Side-chain changes in a minibinder against an NlpC/P60 domain

The surface we are considering is made of a helix, several strands and the loops around them. It belongs to our target, an NlpC/P60 domain-containing protein from Streptosporangiaceae, and the binder is a helical protein of 64 residues. Nothing here is measured in a laboratory: both structures and outcomes are computed.

Target sequence: MRGTPYSWGGGGPDGPSFGIGRGAGTRGFDCSGLAEYAWSRAGARIGGDTSAQWNAGIHVPRSQIRPGDLIFFASNPANAATIHHVGIAIDATRMVHAPFTGSTVRVDTWAGTPSREREFIGVVRPK

Starting binder sequence: MDISHLGLDPRDMREAERIIERLERGEGSSVLLQYALTYLAALVADDEELARRFQRRLIEEARQ

This is the structural model for those sequences.
Amino acid sequence: MRGTPYSWGGGGPDGPSFGIGRGAGTRGFDCSGLAEYAWSRAGARIGGDTSAQWNAGIHVPRSQIRPGDLIFFASNPANAATIHHVGIAIDATRMVHAPFTGSTVRVDTWAGTPSREREFIGVVRPK
Amino acid sequence: MDISHLGLDPRDMREAERIIERLERGEGSSVLLQYALTYLAALVADDEELARRFQRRLIEEARQ
């Protein structure tokens, strides 16, 4: 198993960190902590949770995804308050993300995957 | 972060880091930024092929 571990509440501008709760024993990233780390290394402050990150830049159409864009998933895609996951786009179909407790940061294909397509709510390009 | 097992050339890794440090200071183009983000994400995912691809793009872009 490769990649930095998922850690609930883990990660931030300076890299992986011990999380909270179930993440307290694991140095790693949760989904928003990974995004925050990557973008801080690029000189942008996007915030430490998905709500802040949803509002950290311009919203771009799905057809205009570029590497580095943030891809968001919500349990109800009509309601941004239900966003529960974020990934970093590699191309139009794939992302790097920290998926869930027990996993590691990895590349997954989200485009064409039924559960991810159902929850896709939008794309943000941080400024 | 220990990425030595990824097989990336150490000189290229140092050059990529210098470019990223410029981006941290707000220096560079949006294209350079995009390549750096994907490279960093690939490193965290331990994905050698992806990391190598975007490292090359990053370095080539910085030379233009």
């Amino acid at each position: 198993m490769r990649g930095t571990p998922y850690s609930w509440g883990g990660g931030g501008p300076d890299g992986p960190s011990f999380g909270i709760g179930r993440g307290a024993g694991t140095r790693g990233f949760d989904c928003s902590g990974l995004a925050e780390y990557a973008w801080s290394r690029a000189g942008a402050r996007i915030g430490g949770d998905t709500s802040a990150q949803w509002n950290a830049g311009i919203h771009v159409p799905r057809s205009q995804i570029r590497p580095g864009d943030l891809i968001f998933f919500a349990s109800n895609p009509a309601n941004a308050a239900t966003i529960h996951h974020v990934g970093i786009a590699i191309d139009a179909t794939r992302m790097v993300h920290a998926p869930f407790t027990g996993s590691t940061v990895r590349v997954d294909t989200w485009a064409g995957t039924p559960s991810r397509e159902r929850e896709f709510i939008g794309v943000v390009r941080p400024k | 972060m220990d990425i030595s097992h990824l097989g990336l050339d150490p000189r290229d890794m140092r050059e990529a880091e210098r470019i990223i440090e410029r981006l941290e200071r707000g220096e560079g183009s949006s294209v350079l930024l995009q390549y750096a983000l994907t490279y960093l994400a690939a490193l965290v995912a331990d994905d050698e092929e992806l990391a190598r691809r975007f490292q090359r793009r990053l370095i080539e872009e910085a030379r233009q």

Each design is compared with the current lead, the best so far. At first that is the starting binder, which has no reliable placement on the target.

Is a design with L23→N in the binder's first helix and L37→W in its second expected to keep, gain or lose binding?

Prediction: Likely to lose binding. One leucine becomes polar and the other much bulkier, but neither binder is placed securely enough for contacts to explain the loss. The start remains the current lead.

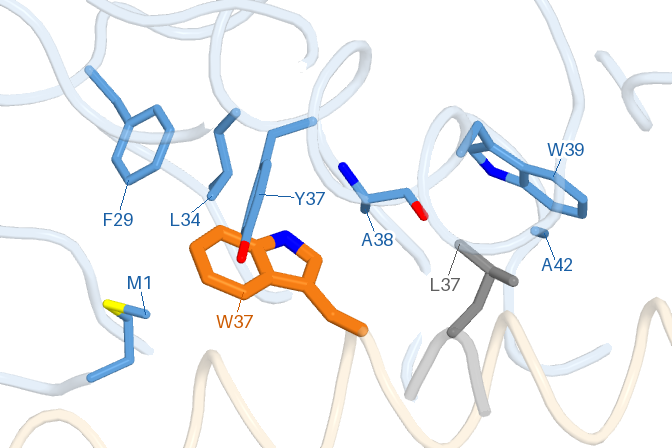
L37→W near target residues including Y37, A38 and W39, with the old side chain gray, the new one orange and the target's residues blue. In every panel, a dashed line is a polar contact in that particular model; only those that persist from model to model count as bonds in the text.

Judge E17→Y with E24→Y, both in the first helix: does modelled binding drop?

Prediction: Yes, it drops. Two negative charges give way to aromatic rings, but the placement is still uncertain, and so is the cause. Neither change is kept.

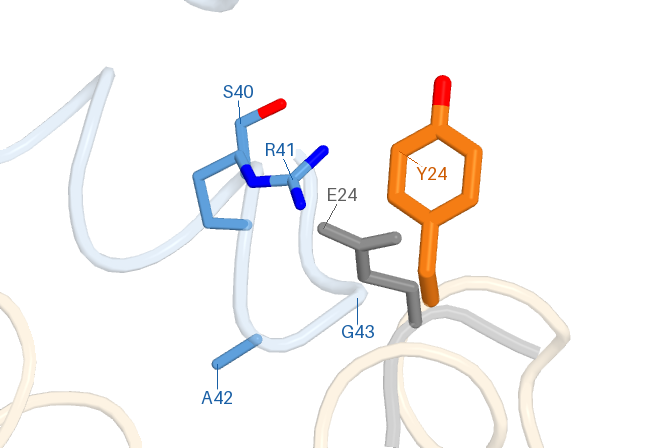
E24→Y with target residues S40, R41, A42 and G43.

How should Q34→Y with A45→N, both in the second helix, rank against the current lead?

Prediction: Below it. Both side chains grow, and again there are no dependable contacts to interpret. We stay with the start.

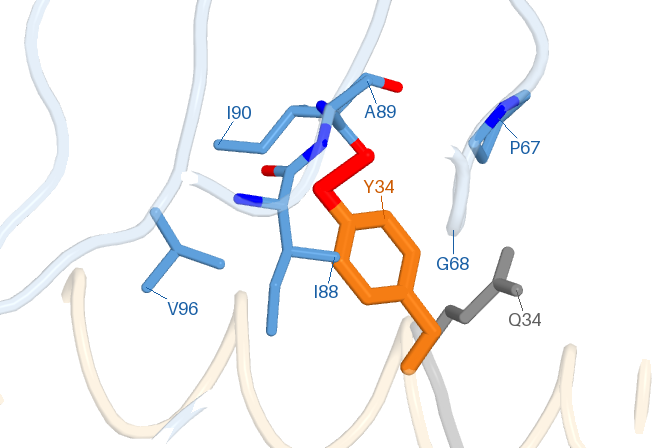
Q34→Y, with the old binder laid onto the new pose, near target residues including P67, I88 and I90.

Would L40→V in the second helix, with D46→E in the following loop, help or hurt the interaction?

Prediction: Help, by a large margin. The binder now has a well-defined position. Its V40 rests against Y37, A38 and R41 of the target's helix, while its E46 hydrogen-bonds to the backbone of target G3. A compact hydrophobic group and a longer polar arm plausibly suit these sites, but we cannot divide the credit. This becomes the current lead.

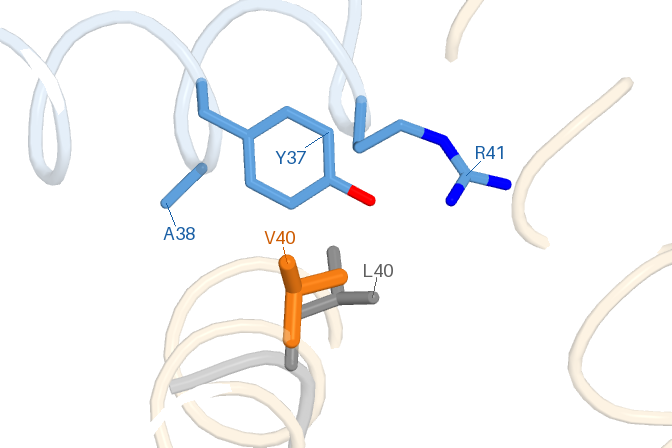
L40→V with target residues Y37, A38 and R41.

Does a design with E24→Q in the first helix and Q34→F in the second retain less predicted affinity than the current lead?

Prediction: Yes, far less. In the lead, binder E24 forms a salt bridge with target R41, and binder Q34 hydrogen-bonds to target D69 and the backbone of P67. With both changed, the placement becomes unreliable. Phenylalanine cannot make glutamine's hydrogen bonds, a plausible cause, although the salt bridge is removed too. Both changes are dropped.

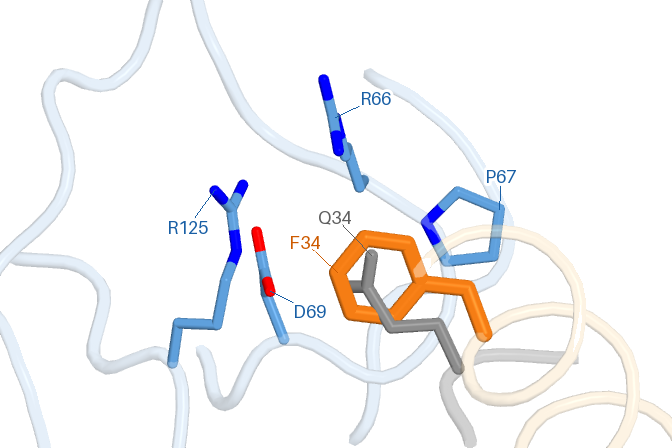
Q34→F with target residues R66, P67, D69 and R125.

Should we expect L33→R alone, in the second helix, to keep, gain or lose binding?

Prediction: Likely to gain a great deal. Leucine touches target A42 and P126, whereas arginine keeps only A42. The additions lie elsewhere: binder S30 hydrogen-bonds to target R66, binder Q34 meets target W39, and binder L37 reaches target I88. Perhaps the flexible, water-friendly arginine lets the helix settle better. The current lead now includes R33.

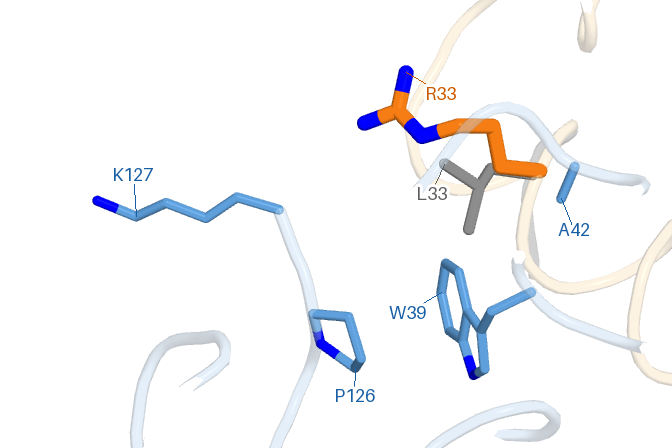
L33→R with target residues W39, A42, P126 and K127.

Consider A41→M in the second helix with F54→W in the third: does computed binding drop?

Prediction: Yes, steeply. Binder A41 touches target V96, and methionine extends to L34, A38 and I88 as well. Binder F54 lies against target P67 and I90, but tryptophan keeps only P67. Hydrogen bonds from binder S30 and Q34 to target R66 also disappear. Either larger side chain may crowd the interface, so touching more residues need not mean fitting better. The lead stands.

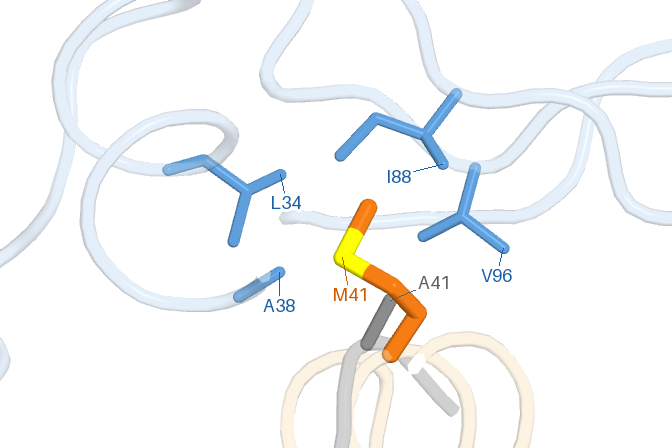
A41→M with target residues L34, A38, I88 and V96.

Where does E24→Y, on its own in the first helix, rank against the current lead?

Prediction: About level. Tyrosine gives up the salt bridge to target R41 and leans on S40, while binder R33 gains contact with target W39 and a hydrogen bond to the backbone of A42. The bridge seems dispensable, or else its loss is compensated. E24 stays.

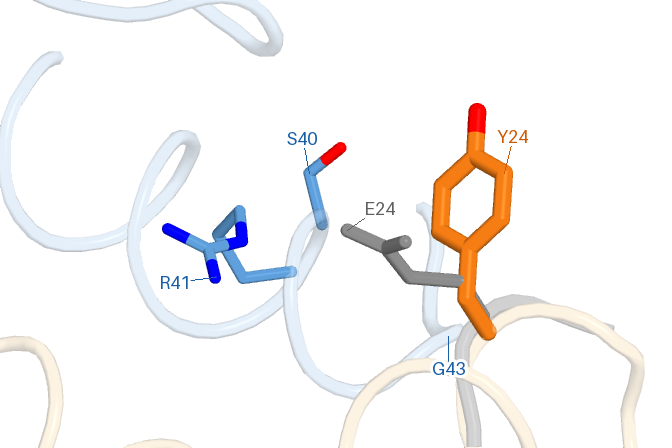
E24→Y with target residues S40, R41 and G43.

Would I3→Y in the binder's opening loop, with L37→A in the second helix, help or hurt?

Prediction: Help. Binder I3 has no lasting contact, and tyrosine only grazes target T4. Alanine at 37 keeps target A38 and W39 but releases G68 and I88. Nearby, binder R33, A36 and T38 gain contact with target W39, A42 and P67 respectively, although the hydrogen bonds from binder S30 and Q34 to target R66 are lost. A smaller side chain may let the helix sit closer, but neither change is tested alone. Both enter the current lead.

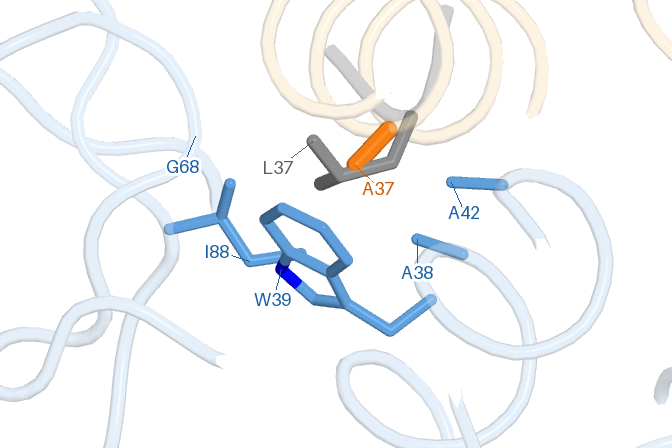
L37→A with target residues A38, W39, A42, G68 and I88.

Does E24→Q in the first helix, with E46→W in the loop after the second, leave less predicted affinity?

Prediction: No, about the same. Glutamine trades the salt bridge to target R41 for a hydrogen bond to the backbone of S40. Tryptophan loses the hydrogen bond to target G3 but lies against R2 and G3, and binder D47 loses its salt bridge to target R2. Gains may offset losses. Since Q24 is tolerated here, suspicion for the earlier collapse shifts toward Q34→F. The lead is unchanged.

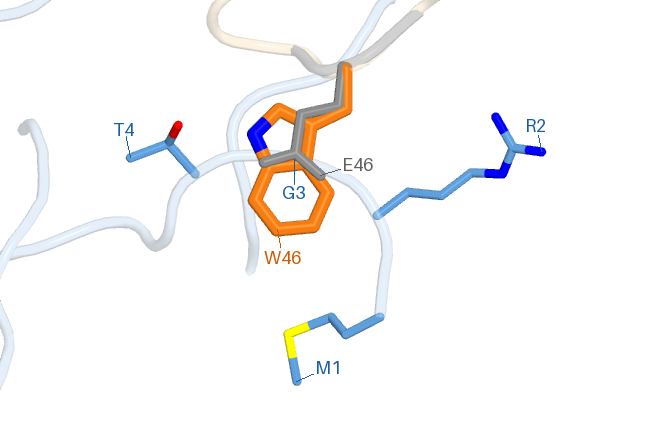
E46→W with target residues M1, R2, G3 and T4.

Now pair E24→Q with T38→M in the second helix: is binding expected to be kept, gained or lost?

Prediction: Likely to be kept. Glutamine again bonds to the backbone of target S40. Binder T38 touches target P67 and I90 and hydrogen-bonds to the backbone of G68. Methionine replaces that bond with packing against G68 and I88, while binder A41 loses touch with target I88. The exchange looks even, and neither change is carried forward.

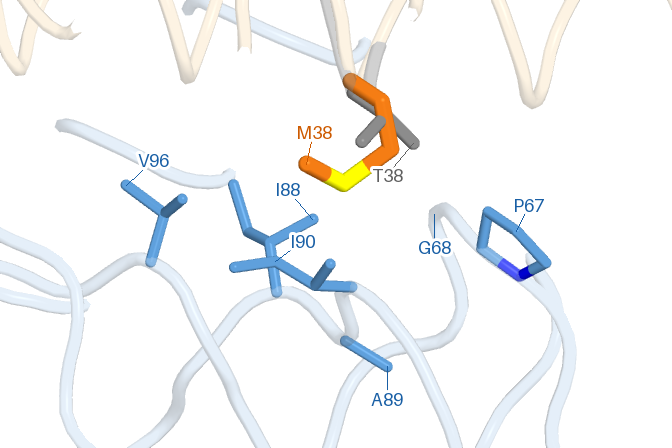
T38→M with target residues including P67, G68, I88 and I90.

Judge E24→R in the first helix with V44→I in the second: does modelled binding fall?

Prediction: No, it holds steady. Arginine puts a positive charge near target R41, a repulsion perhaps offset by its hydrogen bond to the backbone of S40. Isoleucine, like valine, meets the target's hydrophobic F29, L34, Y37 and V105, and its backbone still hydrogen-bonds to target T4. We keep the current lead.

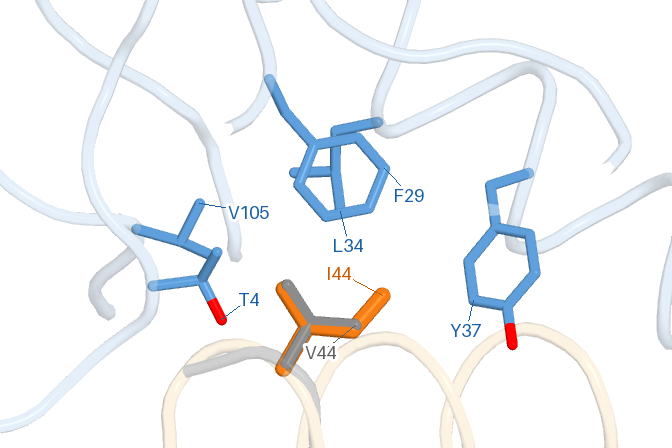
V44→I with target residues T4, F29, L34, Y37 and V105.

How should T38→L with V44→A, both in the second helix, be ranked?

Prediction: Level with the current lead. Leucine loses the hydrogen bond to target G68 but adds contact with I88 and A89. Alanine gives up valine's hydrophobic contacts yet retains the bonds to target T4, which need only the binder's backbone. The backbone of binder E46 also gains a hydrogen bond to target R2. Either the packing at 44 matters less than it appears, or the gains mask its loss. Neither change is adopted.

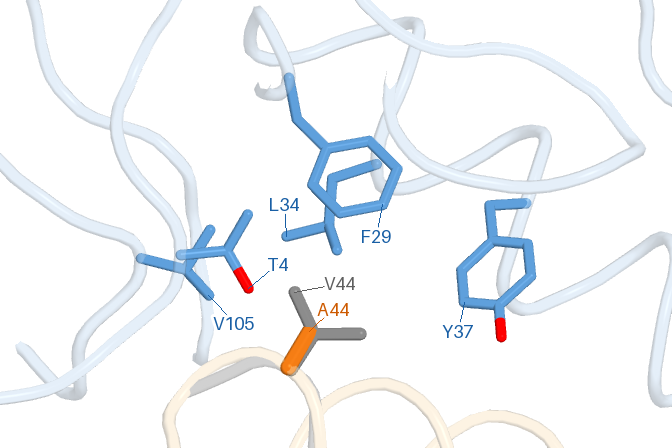
V44→A with target residues T4, F29, L34, Y37 and V105.

Would E17→D in the first helix, with E46→K in the loop after the second, help or hurt?

Prediction: Neither, really. The shorter aspartate loses glutamate's salt bridge to target R41, and lysine touches target G3 without the hydrogen bond. Water competes for polar groups, which may be why these losses cost so little. The lead stays.

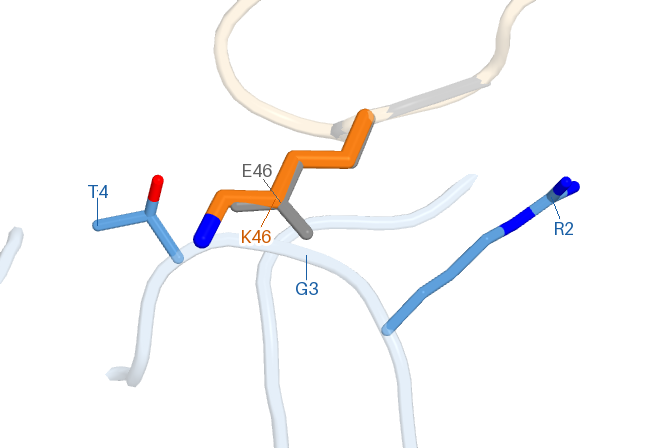
E46→K with target residues R2, G3 and T4.

Does V40→L, restoring the starting residue in the second helix, retain less predicted affinity than the current lead?

Prediction: No, it retains about the same. Leucine keeps target A38 and R41 but loses Y37. Valine is therefore not essential in this setting. That hints at a role for D46→E in the earlier jump, though the binder has since changed and position 46 has also accepted substitutes. V40 remains.

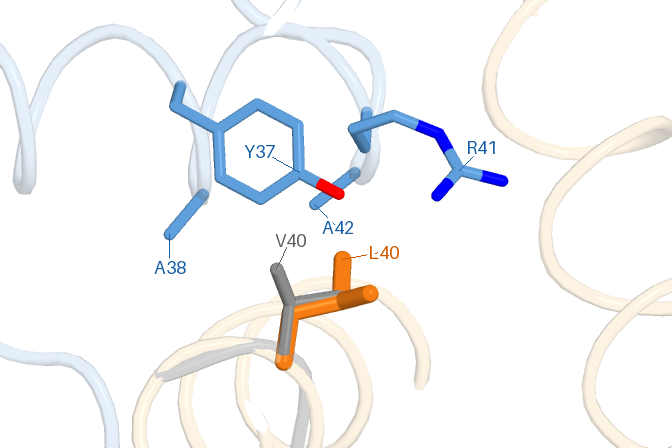
V40→L with target residues Y37, A38, R41 and A42.

Is E24→R by itself, in the first helix, expected to keep, gain or lose binding?

Prediction: Likely to keep it. Arginine again loses the salt bridge, lies beside the like-charged target R41 and hydrogen-bonds to the backbone of S40. With no second change to compensate, we can infer that this position does not need a negative charge. The lead is retained.

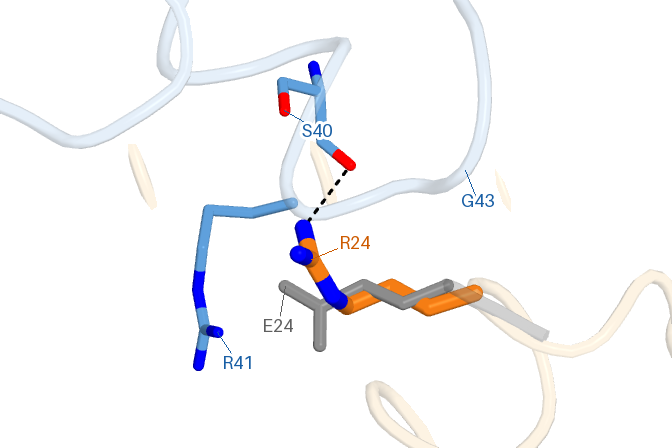
E24→R with target residues S40, R41 and G43.

The best design overall carries I3→Y, L33→R, L37→A, L40→V and D46→E. It ranks far above the start, and its interface is predicted with confidence.

Final binder sequence: MDYSHLGLDPRDMREAERIIERLERGEGSSVLRQYAATYVAALVAEDEELARRFQRRLIEEARQ

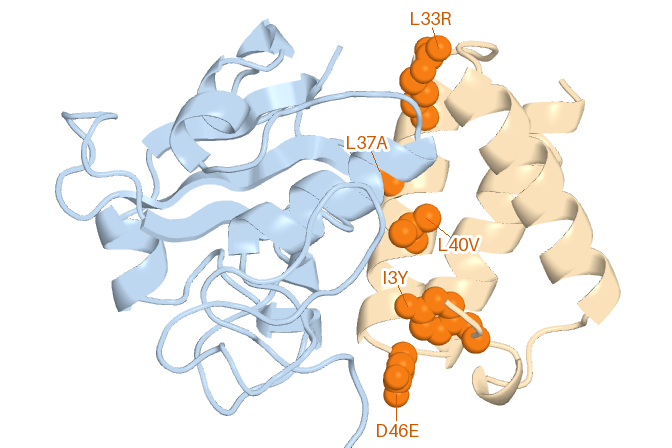
The whole final complex, with the target pale blue, the binder pale orange and the side chains that differ from the start as orange spheres.

So what does this target want? The predictions favor a closely seated second helix, with alanine at binder positions 37 and 41 against the target's helix and strands, and valine or leucine at 40. They favor arginine over leucine at 33, the only gain traced to a single change, and glutamine at 34, where it can hydrogen-bond to target D69 and the backbone of P67. Binder position 44 holds target T4 through its backbone, whether it is valine, isoleucine or alanine, and position 38 accepts threonine, methionine or leucine beside target P67 and I90.

Around this core, binder positions 17, 24 and 46 are forgiving in the well-placed designs, despite their attractive polar contacts. The predictions disfavor an aromatic ring at 34 and added bulk at 37, or at 41 and 54 together, though each of these warnings rests on paired changes.